# Editing a minibinder against a DNA repair protein MmcB-related protein

The target is a DNA repair protein MmcB-related protein from an Alphaproteobacteria bacterium.

Target sequence: MLASSAIPDARALARGAGRLLADHGFACLGEFRLGNGRRADLAGIDERGRVVIVEIKCSLADYRADRKWPDYLGYCDLFYFAVGAGFPRRELEAAAARPDLSGLIVADGFGGAILRAAAERPLAPARRRALLVRFARTAASRLDLRADPRL

Starting binder sequence: MKLILLILVIIIYIIETAKNPEEAIADLKILAVYMRYAEKMNYSEEEKEELYKEFFKNIKKEKQ

Computed backbone of the complex, before any changes:
């Protein structure tokens, strides 16, 4: 059975974007929960303690329905949208997407590339510390569950 | 123009206009994503030509 779809698989986009971020020195987690209750599609940290968040938009409808993506801007140094090659790029160049702040990644299941670099906006030190602790605790918990699946 | 010749022209342009190897690699990675997409969607040669010409136009605009 072959599925024909113009809409890319979110897991494939996350894999490609994650590979791109790893090439740039970021260690990543998918589905990372922030202190504000939101869950980022992909989050990464580098060796200098910078935090990147990537929000995956599989379709224009997905993007237009999301009115809360600006909530991520206060929780990262670098914010990216990640889309497949079929996504209408002009929509993410419009003012509503804040191209002055947000970056843009094009990806597939094999890899990704930066179409627009994110503007770096340094986190306040206290927020950075909290995010890095949450990232480390999340990573440790997921690793522990893999080694000792309690069910 | 044959599709292969268009791809070669784009690759040559990327290499010759890159300020450093990292810039060329970044642009080639973008091209690779679009080429894989065109194959996945079974684009005709005409659809591929349109896609690659749009890519070329965008990259030329960015390098002004």
């Amino acid at each position: 059975m072959l599925a024909s779809s113009a809409i890319p698989d979110a897991r494939a986009l996350a894999r490609g974007a994650g590979r791109l971020l790893a090439d740039h020195g970021f260690a990543c987690l998918g589905e990372f929960r922030l202190g504000n209750g939101r869950r980022a599609d992909l989050a990464g940290i580098d060796e200098r303690g910078r935090v990147v968040i990537v929000e995956i938009k599989c379709s224009l409808a997905d993007y237009r329905a999301d009115r809360k993506w600006p909530d991520y801007l206060g929780y990262c140094d670098l914010f990216y949208f990640a889309v497949g090659a079929g996504f209408p790029r002009r929509e993410l160049e419009a003012a509503a997407a804040r191209p002055d702040l947000s970056g843009l990644i094009v990806a597939d299941g094999f890899g990704g590339a930066i179409l627009r670099a994110a503007a770096e906006r340094p986190l306040a030190p206290a927020r950075r510390r909290a995010l890095l602790v949450r990232f480390a605790r999340t990573a440790a918990s997921r690793l522990d569950l893999r080694a000792d699946p309690r069910l | 123009m044959k599709l292969i010749l268009l791809i070669l022209v784009i690759i040559i342009y990327i290499i010759e206009t890159a300020k450093n190897p990292e810039e060329a690699i970044a642009d080639l990675k973008i091209l690779a994503v679009y080429m894989r997409y065109a194959e996945k969607m079974n684009y005709s040669e005409e659809e591929k030509e349109e896609l690659y010409k749009e890519f070329f136009k965008n990259i030329k605009k960015e390098k002004q």

All structures here are predicted, and the effect of each sequence change is inferred from the modelled interface rather than measured.

## Helix 2 and the charged end of helix 3

The first mutant, Y34V+E62D, is strongly disfavored by the calculation. In the starting binder, Y34 on helix 2 rests against target A85 and V106, while E62 on helix 3 forms a salt bridge with target R89. Both replacements are shorter and may fall short of those partners. The mutant cannot be placed reliably on the target, so the starting design remains the running best.

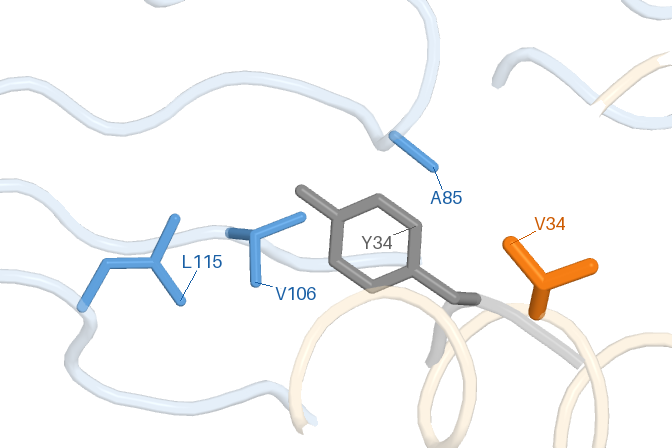
Y34V beside target A85, V106 and L115, with the old side chain in gray, the new one in orange and target residues in blue. Dashes in these pictures mark polar contacts in a single prediction; some don't hold up in repeat predictions, and the text doesn't count them.

For I30A+Y34Q+M41F+E62K, the predicted effect is strongly negative. The edits shrink the side chain facing target A113 and L115, swap the Y34 ring for a polar amide, put a stiff ring near target A6 and reverse the charge opposite target R89. With four edits and no dependable model of the complex, the cause cannot be singled out.

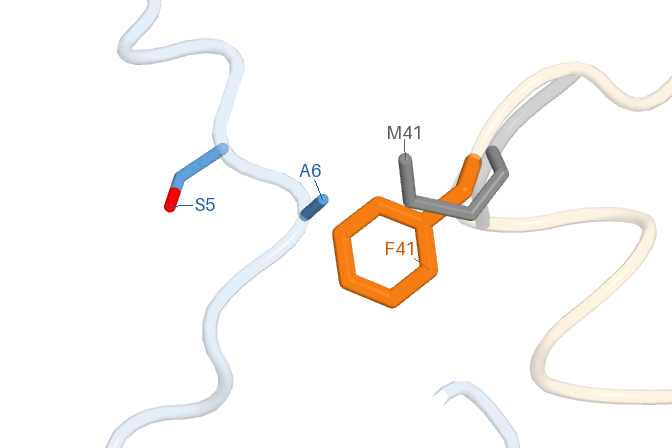
M41F near target S5 and A6, with the mutant overlaid on the earlier pose.

K29I+V33T+Y34F+E62L is expected to reduce affinity sharply, and its position on the target is uncertain. Hydrophobic residues cannot keep the salt bridges from binder K29 to target D23 and from binder E62 to target R89. Threonine also brings a hydroxyl to the spot where V33 meets target V106 and A107, while phenylalanine removes one from position 34.

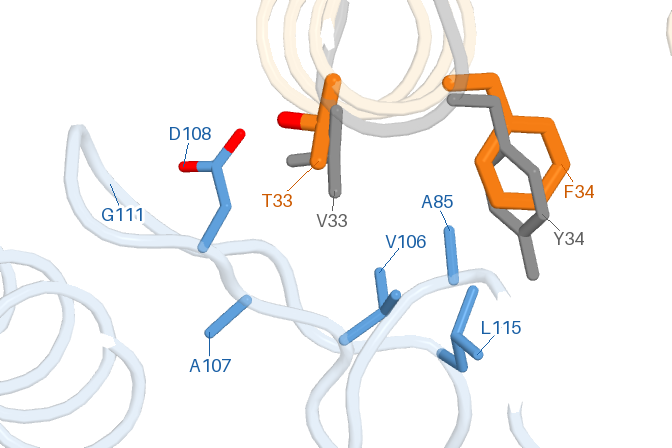
Y34F and V33T near target A85, V106 and A107, overlaid on the earlier pose.

The calculation strongly favors I30A+E49K, which becomes the running best. Binder I30 lay against target A113 and L115, whereas alanine only grazes these and target V106. Position 49 has no lasting target contact before or after. Elsewhere, binder N58 now meets target R89, and binder E62 comes near the like-charged target E93. A smaller residue at 30 may let the helices settle more comfortably, though the two edits are not tested apart.

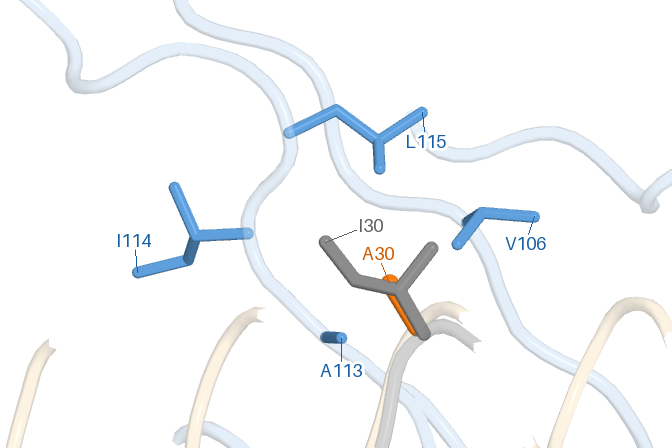
I30A facing target V106, A113 and L115.

A26E+K29E+Y37L+E62S, built on this new design, has a large negative predicted effect and yields no trustworthy complex. K29E turns the partner of target D23 into a like charge, and A26E adds another acid where alanine brushed target A113. Leucine lacks the flat ring that Y37 lays over target A85 and G86. Serine at 62 would relieve the repulsion from target E93 but give up the bridge to target R89.

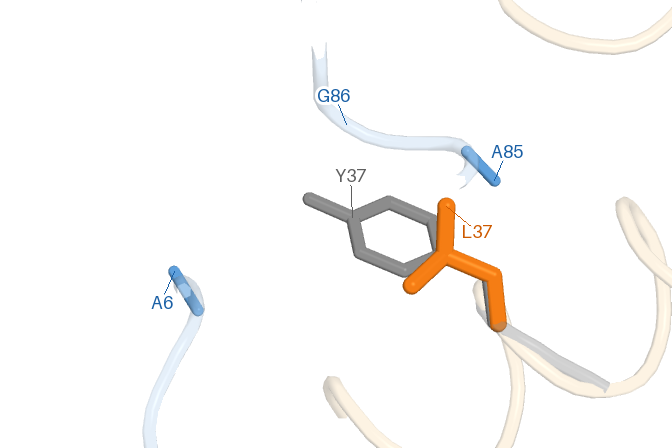
Y37L near target A6, A85 and G86, overlaid on the earlier pose.

## The target's strands and N-terminal loop

V33I+Y43L+L51F+E62K is expected to enhance affinity, and all four edits pass into the running best. Isoleucine keeps the contacts of V33 with target V106, A107 and D108, and with its extra carbon also reaches target G112. Binder F51 touches target A85, which leucine did not, while loop position 43 still makes no regular contact. K62 trades both the bridge to target R89 and the repulsion from target E93 for a faint touch on target L115.

The added nonpolar contact plausibly helps, although the credit cannot be divided. The salt bridge at 62 is evidently dispensable in this setting.

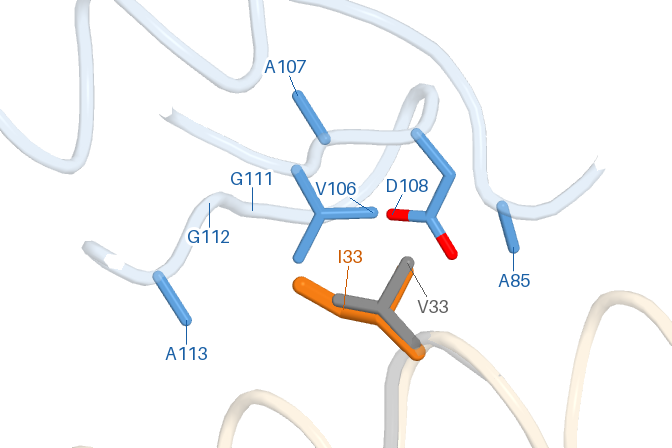
V33I against target V106, A107, D108 and G112.

The predicted effect of K40A+E45D is positive, making this mutant the running best. Binder K40 only skimmed target S5, but alanine sits against target I7. Binder Y37 and M41 now reach I7 too, with M41 leaving target A6. Position 45 makes no consistent contact with either acid. One reading is that removing a long, charged side chain lets the target's N-terminal loop tuck its isoleucine against helix 2.

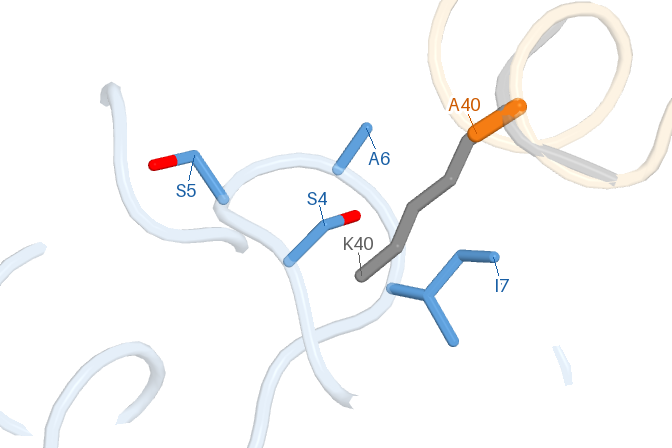
K40A beside target S5, A6 and I7.

## The flanks of the contact surface

K29E+Y34F is heavily disfavored by the calculation, which no longer settles on a binding mode. In the running best, K29 both pairs with target D23 and donates a hydrogen bond to the backbone of target G112. Glutamate can do neither and would probably repel D23. That seems a larger disturbance than losing the hydroxyl of Y34 near target A85 and V106, but Y34F cannot be assumed harmless.

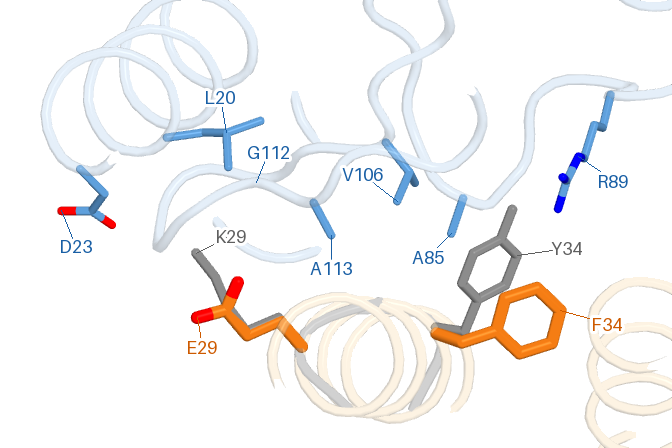
Y34F and K29E near target D23, A85, V106 and G112, overlaid on the earlier pose.

With A30D+N58D, expected affinity falls steeply and the placement becomes unreliable. Aspartate at 58 looks reasonable, since binder N58 lies against the positive target R89. At 30, however, it would put a charge among nonpolar target V106, A113 and L115. The cost of stripping water from a carboxylate there could outweigh any new attraction.

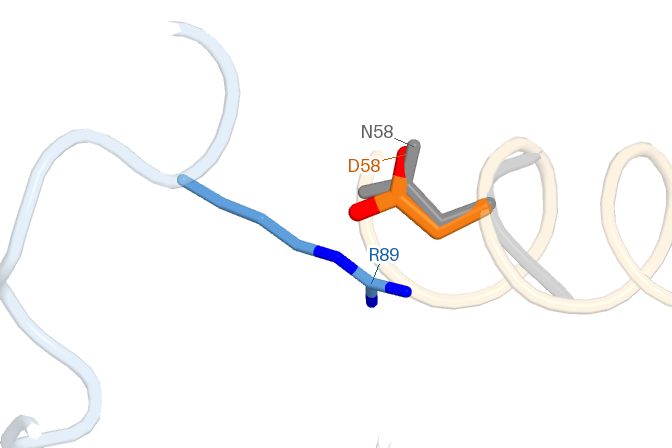
N58D beside target R89, overlaid on the earlier pose.

The calculation comes down firmly against I33H+A40I and finds no convincing arrangement of the pair. Histidine substitutes a polar ring for the aliphatic side chain fitted against target V106, A107, D108 and G112. Isoleucine at 40 matches target I7 in chemistry, but may be too bulky for the space that alanine occupies.

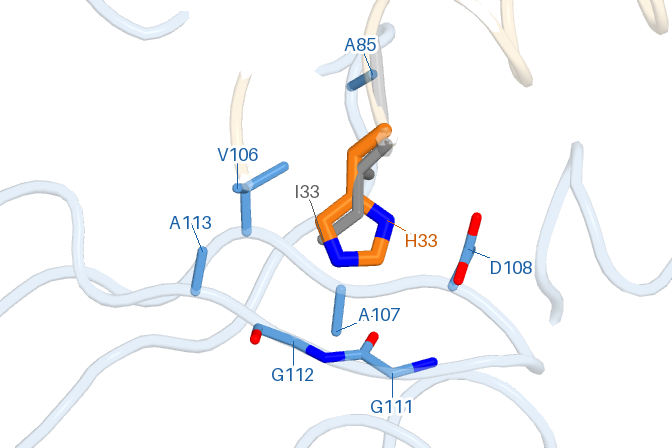
I33H near target V106, A107, D108 and G112, overlaid on the earlier pose.

A26K+Y34R+R36K+A40Y has a strongly negative predicted effect, leaving the binding mode unresolved. It places positive charges by the nonpolar target A113, A85 and V106, and a large ring by target I7. Even R36K may matter. Binder R36 bridges to target D108 and leans on target F110, and lysine keeps the charge without the flat guanidinium group that suits both partners.

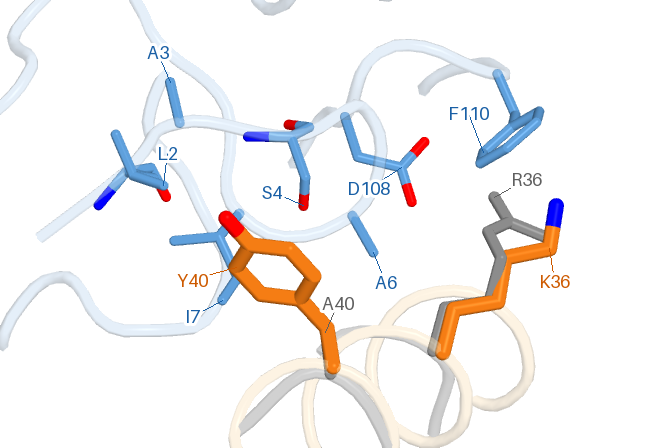
A40Y and R36K near target I7, D108 and F110, overlaid on the earlier pose.

## The middle of helix 2 and position 51

A large drop in affinity is expected for A30G+A40L+F51Y+K62R, which cannot be modelled in place with any assurance. Glycine removes the methyl group near target V106, A113 and L115, and tends to loosen a helix. Leucine may crowd target I7, and tyrosine adds a hydroxyl to the ring that meets target A85. K62R keeps the charge at a position that hardly reaches target L115, so it seems the least likely cause.

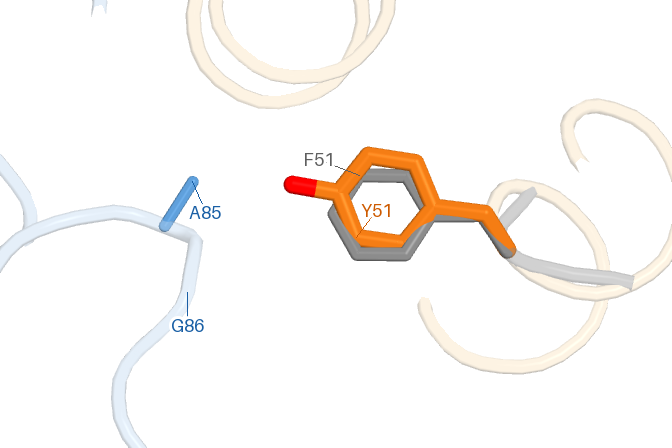
F51Y near target A85 and G86, overlaid on the earlier pose.

I33Y+Y37F+A40T+M41Y is also strongly disfavored by the calculation, with no well-defined complex. Tyrosine at 33 would need much more room against target V106 through D108. The other edits all alter the cluster around target I7: position 37 loses its hydroxyl, 40 gains a branched polar group, and a rigid ring replaces the flexible M41 that touches target M1 and I7.

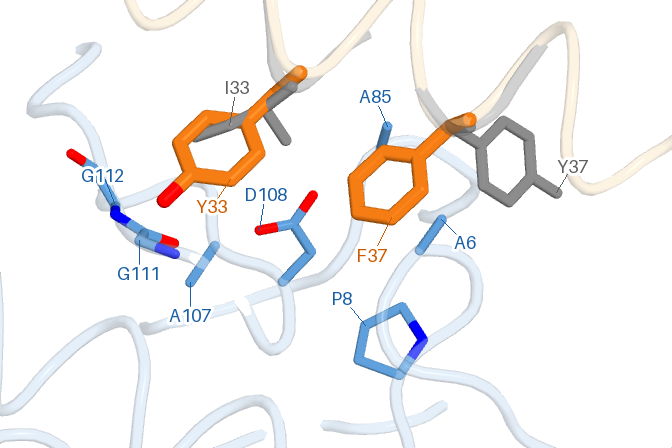
I33Y and Y37F near target A85, A107, D108 and G112, overlaid on the earlier pose.

The predicted effect of K29R+I33M+A40P+F51E is negative and large, and the model gives no reliable contacts. Arginine could in principle still pair with target D23, and methionine remains hydrophobic beside target V106. The other two edits are harsher. Proline lacks the backbone NH that a helix uses for hydrogen bonding, and glutamate puts a charge where F51 covers target A85.

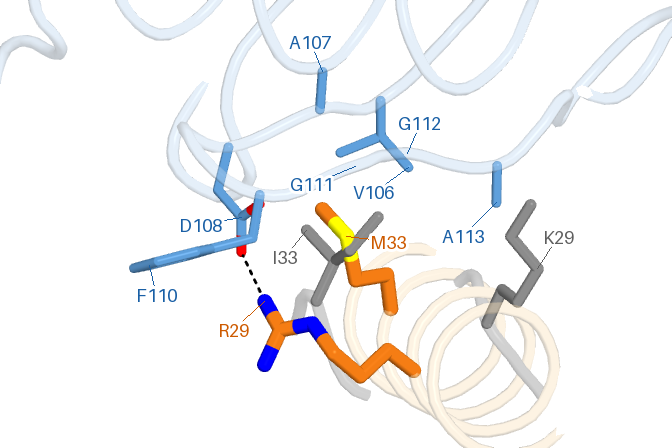
I33M and K29R near target V106, D108 and G112.

A30S+Y37N+A40L+F51Y is expected to weaken binding greatly, and its orientation on the target is in doubt. Serine adds polarity near target V106 and L115, while asparagine is too small to replace Y37 across target I7, A85 and G86. A40L and F51Y again appear together in a disfavored mutant, so their individual effects remain unknown.

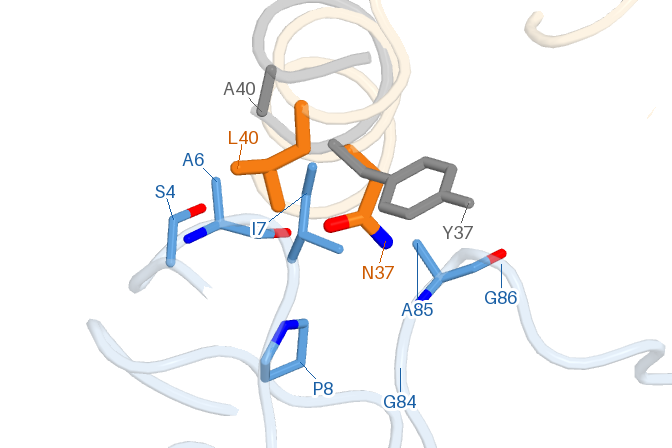
A40L and Y37N near target I7, A85 and G86, overlaid on the earlier pose.

The calculation strongly disfavors K2S+I25K+I33V+F56L, and the binder shifts on the target. V33 keeps target V106 and G112 but exchanges A107 and D108 for G111 and A113. Binder Y34 slides from target A85 and V106 to A113 and L115, binder Y37 picks up V106, and binder K29 loses its hydrogen bond to G112.

Valine served at 33 in earlier running bests, so its return may not explain so large a loss. Binder positions 2, 25 and 56 make no sustained target contact, but their edits could disturb the binder's own fold.

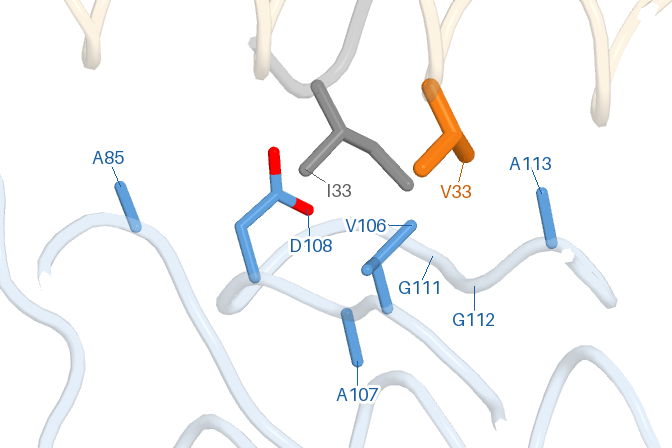
I33V near target V106, G111, G112 and A113.

## The tyrosines of helix 2

For A26V+Y34L+Y37W+A40S, the predicted effect is sharply negative, and the binder moves to a different surface. Its V26 lies by target A140, S141 and D144, and its L34 by target L132, V133 and A136. Binder W37 meets target I45, L132, F135 and A136, while binder S40 hydrogen-bonds to the backbone of target E47. Changing both tyrosines may spoil the fit around target A85, and plausible contacts elsewhere do not make up for leaving that site.

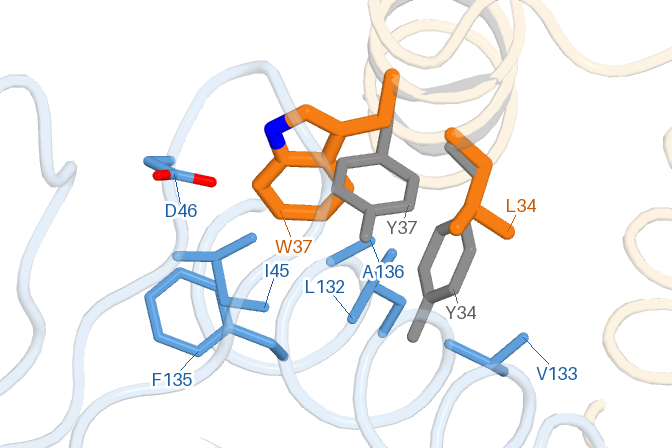
Y37W and Y34L near target I45, L132, V133, F135 and A136, with the old binder overlaid on the new pose.

L5E+Y37D is expected to lower affinity substantially and gives no credible placement. Binder L5, on helix 1, has no persistent target contact, which points toward Y37D. A short, charged aspartate is a poor substitute for a ring spanning target I7, A85 and G86. An effect of L5E on the fold remains possible.

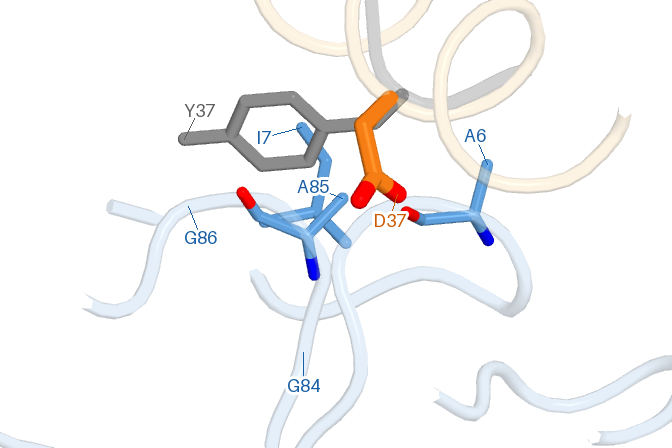
Y37D near target I7, A85 and G86, overlaid on the earlier pose.

K29Q+Y37R is strongly disfavored by the calculation, with the complex again poorly defined. Glutamine might still donate a hydrogen bond to target G112, but it cannot form the salt bridge with target D23. Arginine is long enough to replace Y37, yet target I7, A85 and G86 offer its charge no acidic partner.

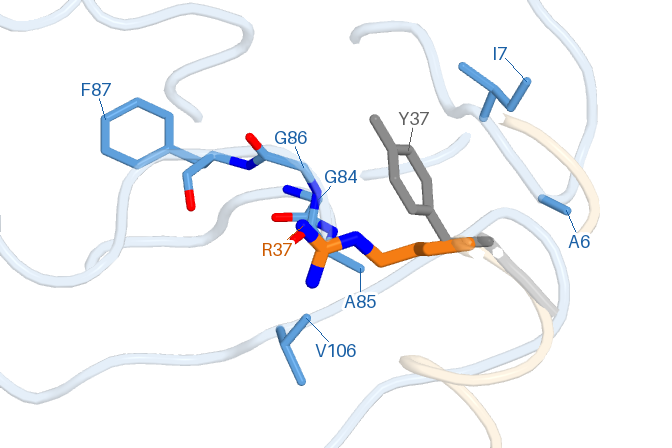
Y37R near target I7, A85 and G86, overlaid on the earlier pose.

## The interface as a whole

The best design overall carries I30A+V33I+K40A+Y43L+E45D+E49K+L51F+E62K. The calculation favors it strongly over the starting binder and models its interface with confidence.

Final binder sequence: MKLILLILVIIIYIIETAKNPEEAIADLKALAIYMRYAEAMNLSDEEKKEFYKEFFKNIKKKKQ

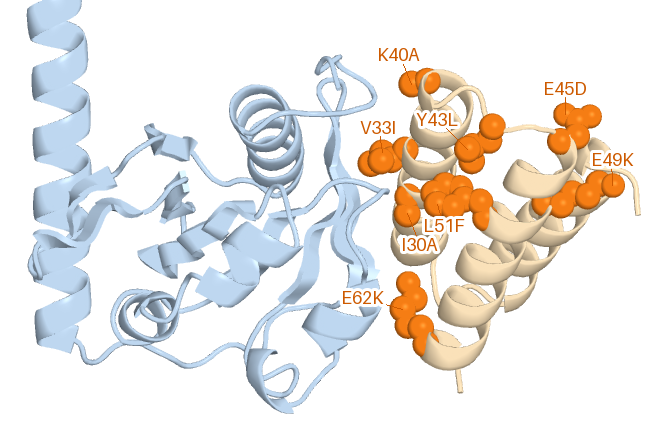
The whole final complex, with the target in pale blue, the binder in pale orange and side chains that differ from the start as orange spheres.

The predictions favor a binder whose helix 2 presents a mostly nonpolar face bordered by positive charges. Binder K29 pairs with target D23 and the backbone of G112, while binder R36 engages target D108 and F110. Between them, a branched aliphatic residue at 33, isoleucine in the best design, fits the target strands at V106 through D108 and G112. Tyrosines at 34 and 37 cover target A85, G86 and V106. Alanine at 30 and 40 appears to leave room for a close approach, with binder Y37, A40 and M41 gathering around target I7. From helix 3, F51 adds nonpolar contact with target A85 and N58 rests on target R89, while 62 need not be acidic.

The predictions argue against removing the charge at 29, replacing either tyrosine, or putting polar rings at 33. They also discourage charge at 30 or 51, and bulk or proline at 40. Every mutant combines several edits, so these preferences are inferred patterns, and whether any of the designs really binds is unknown.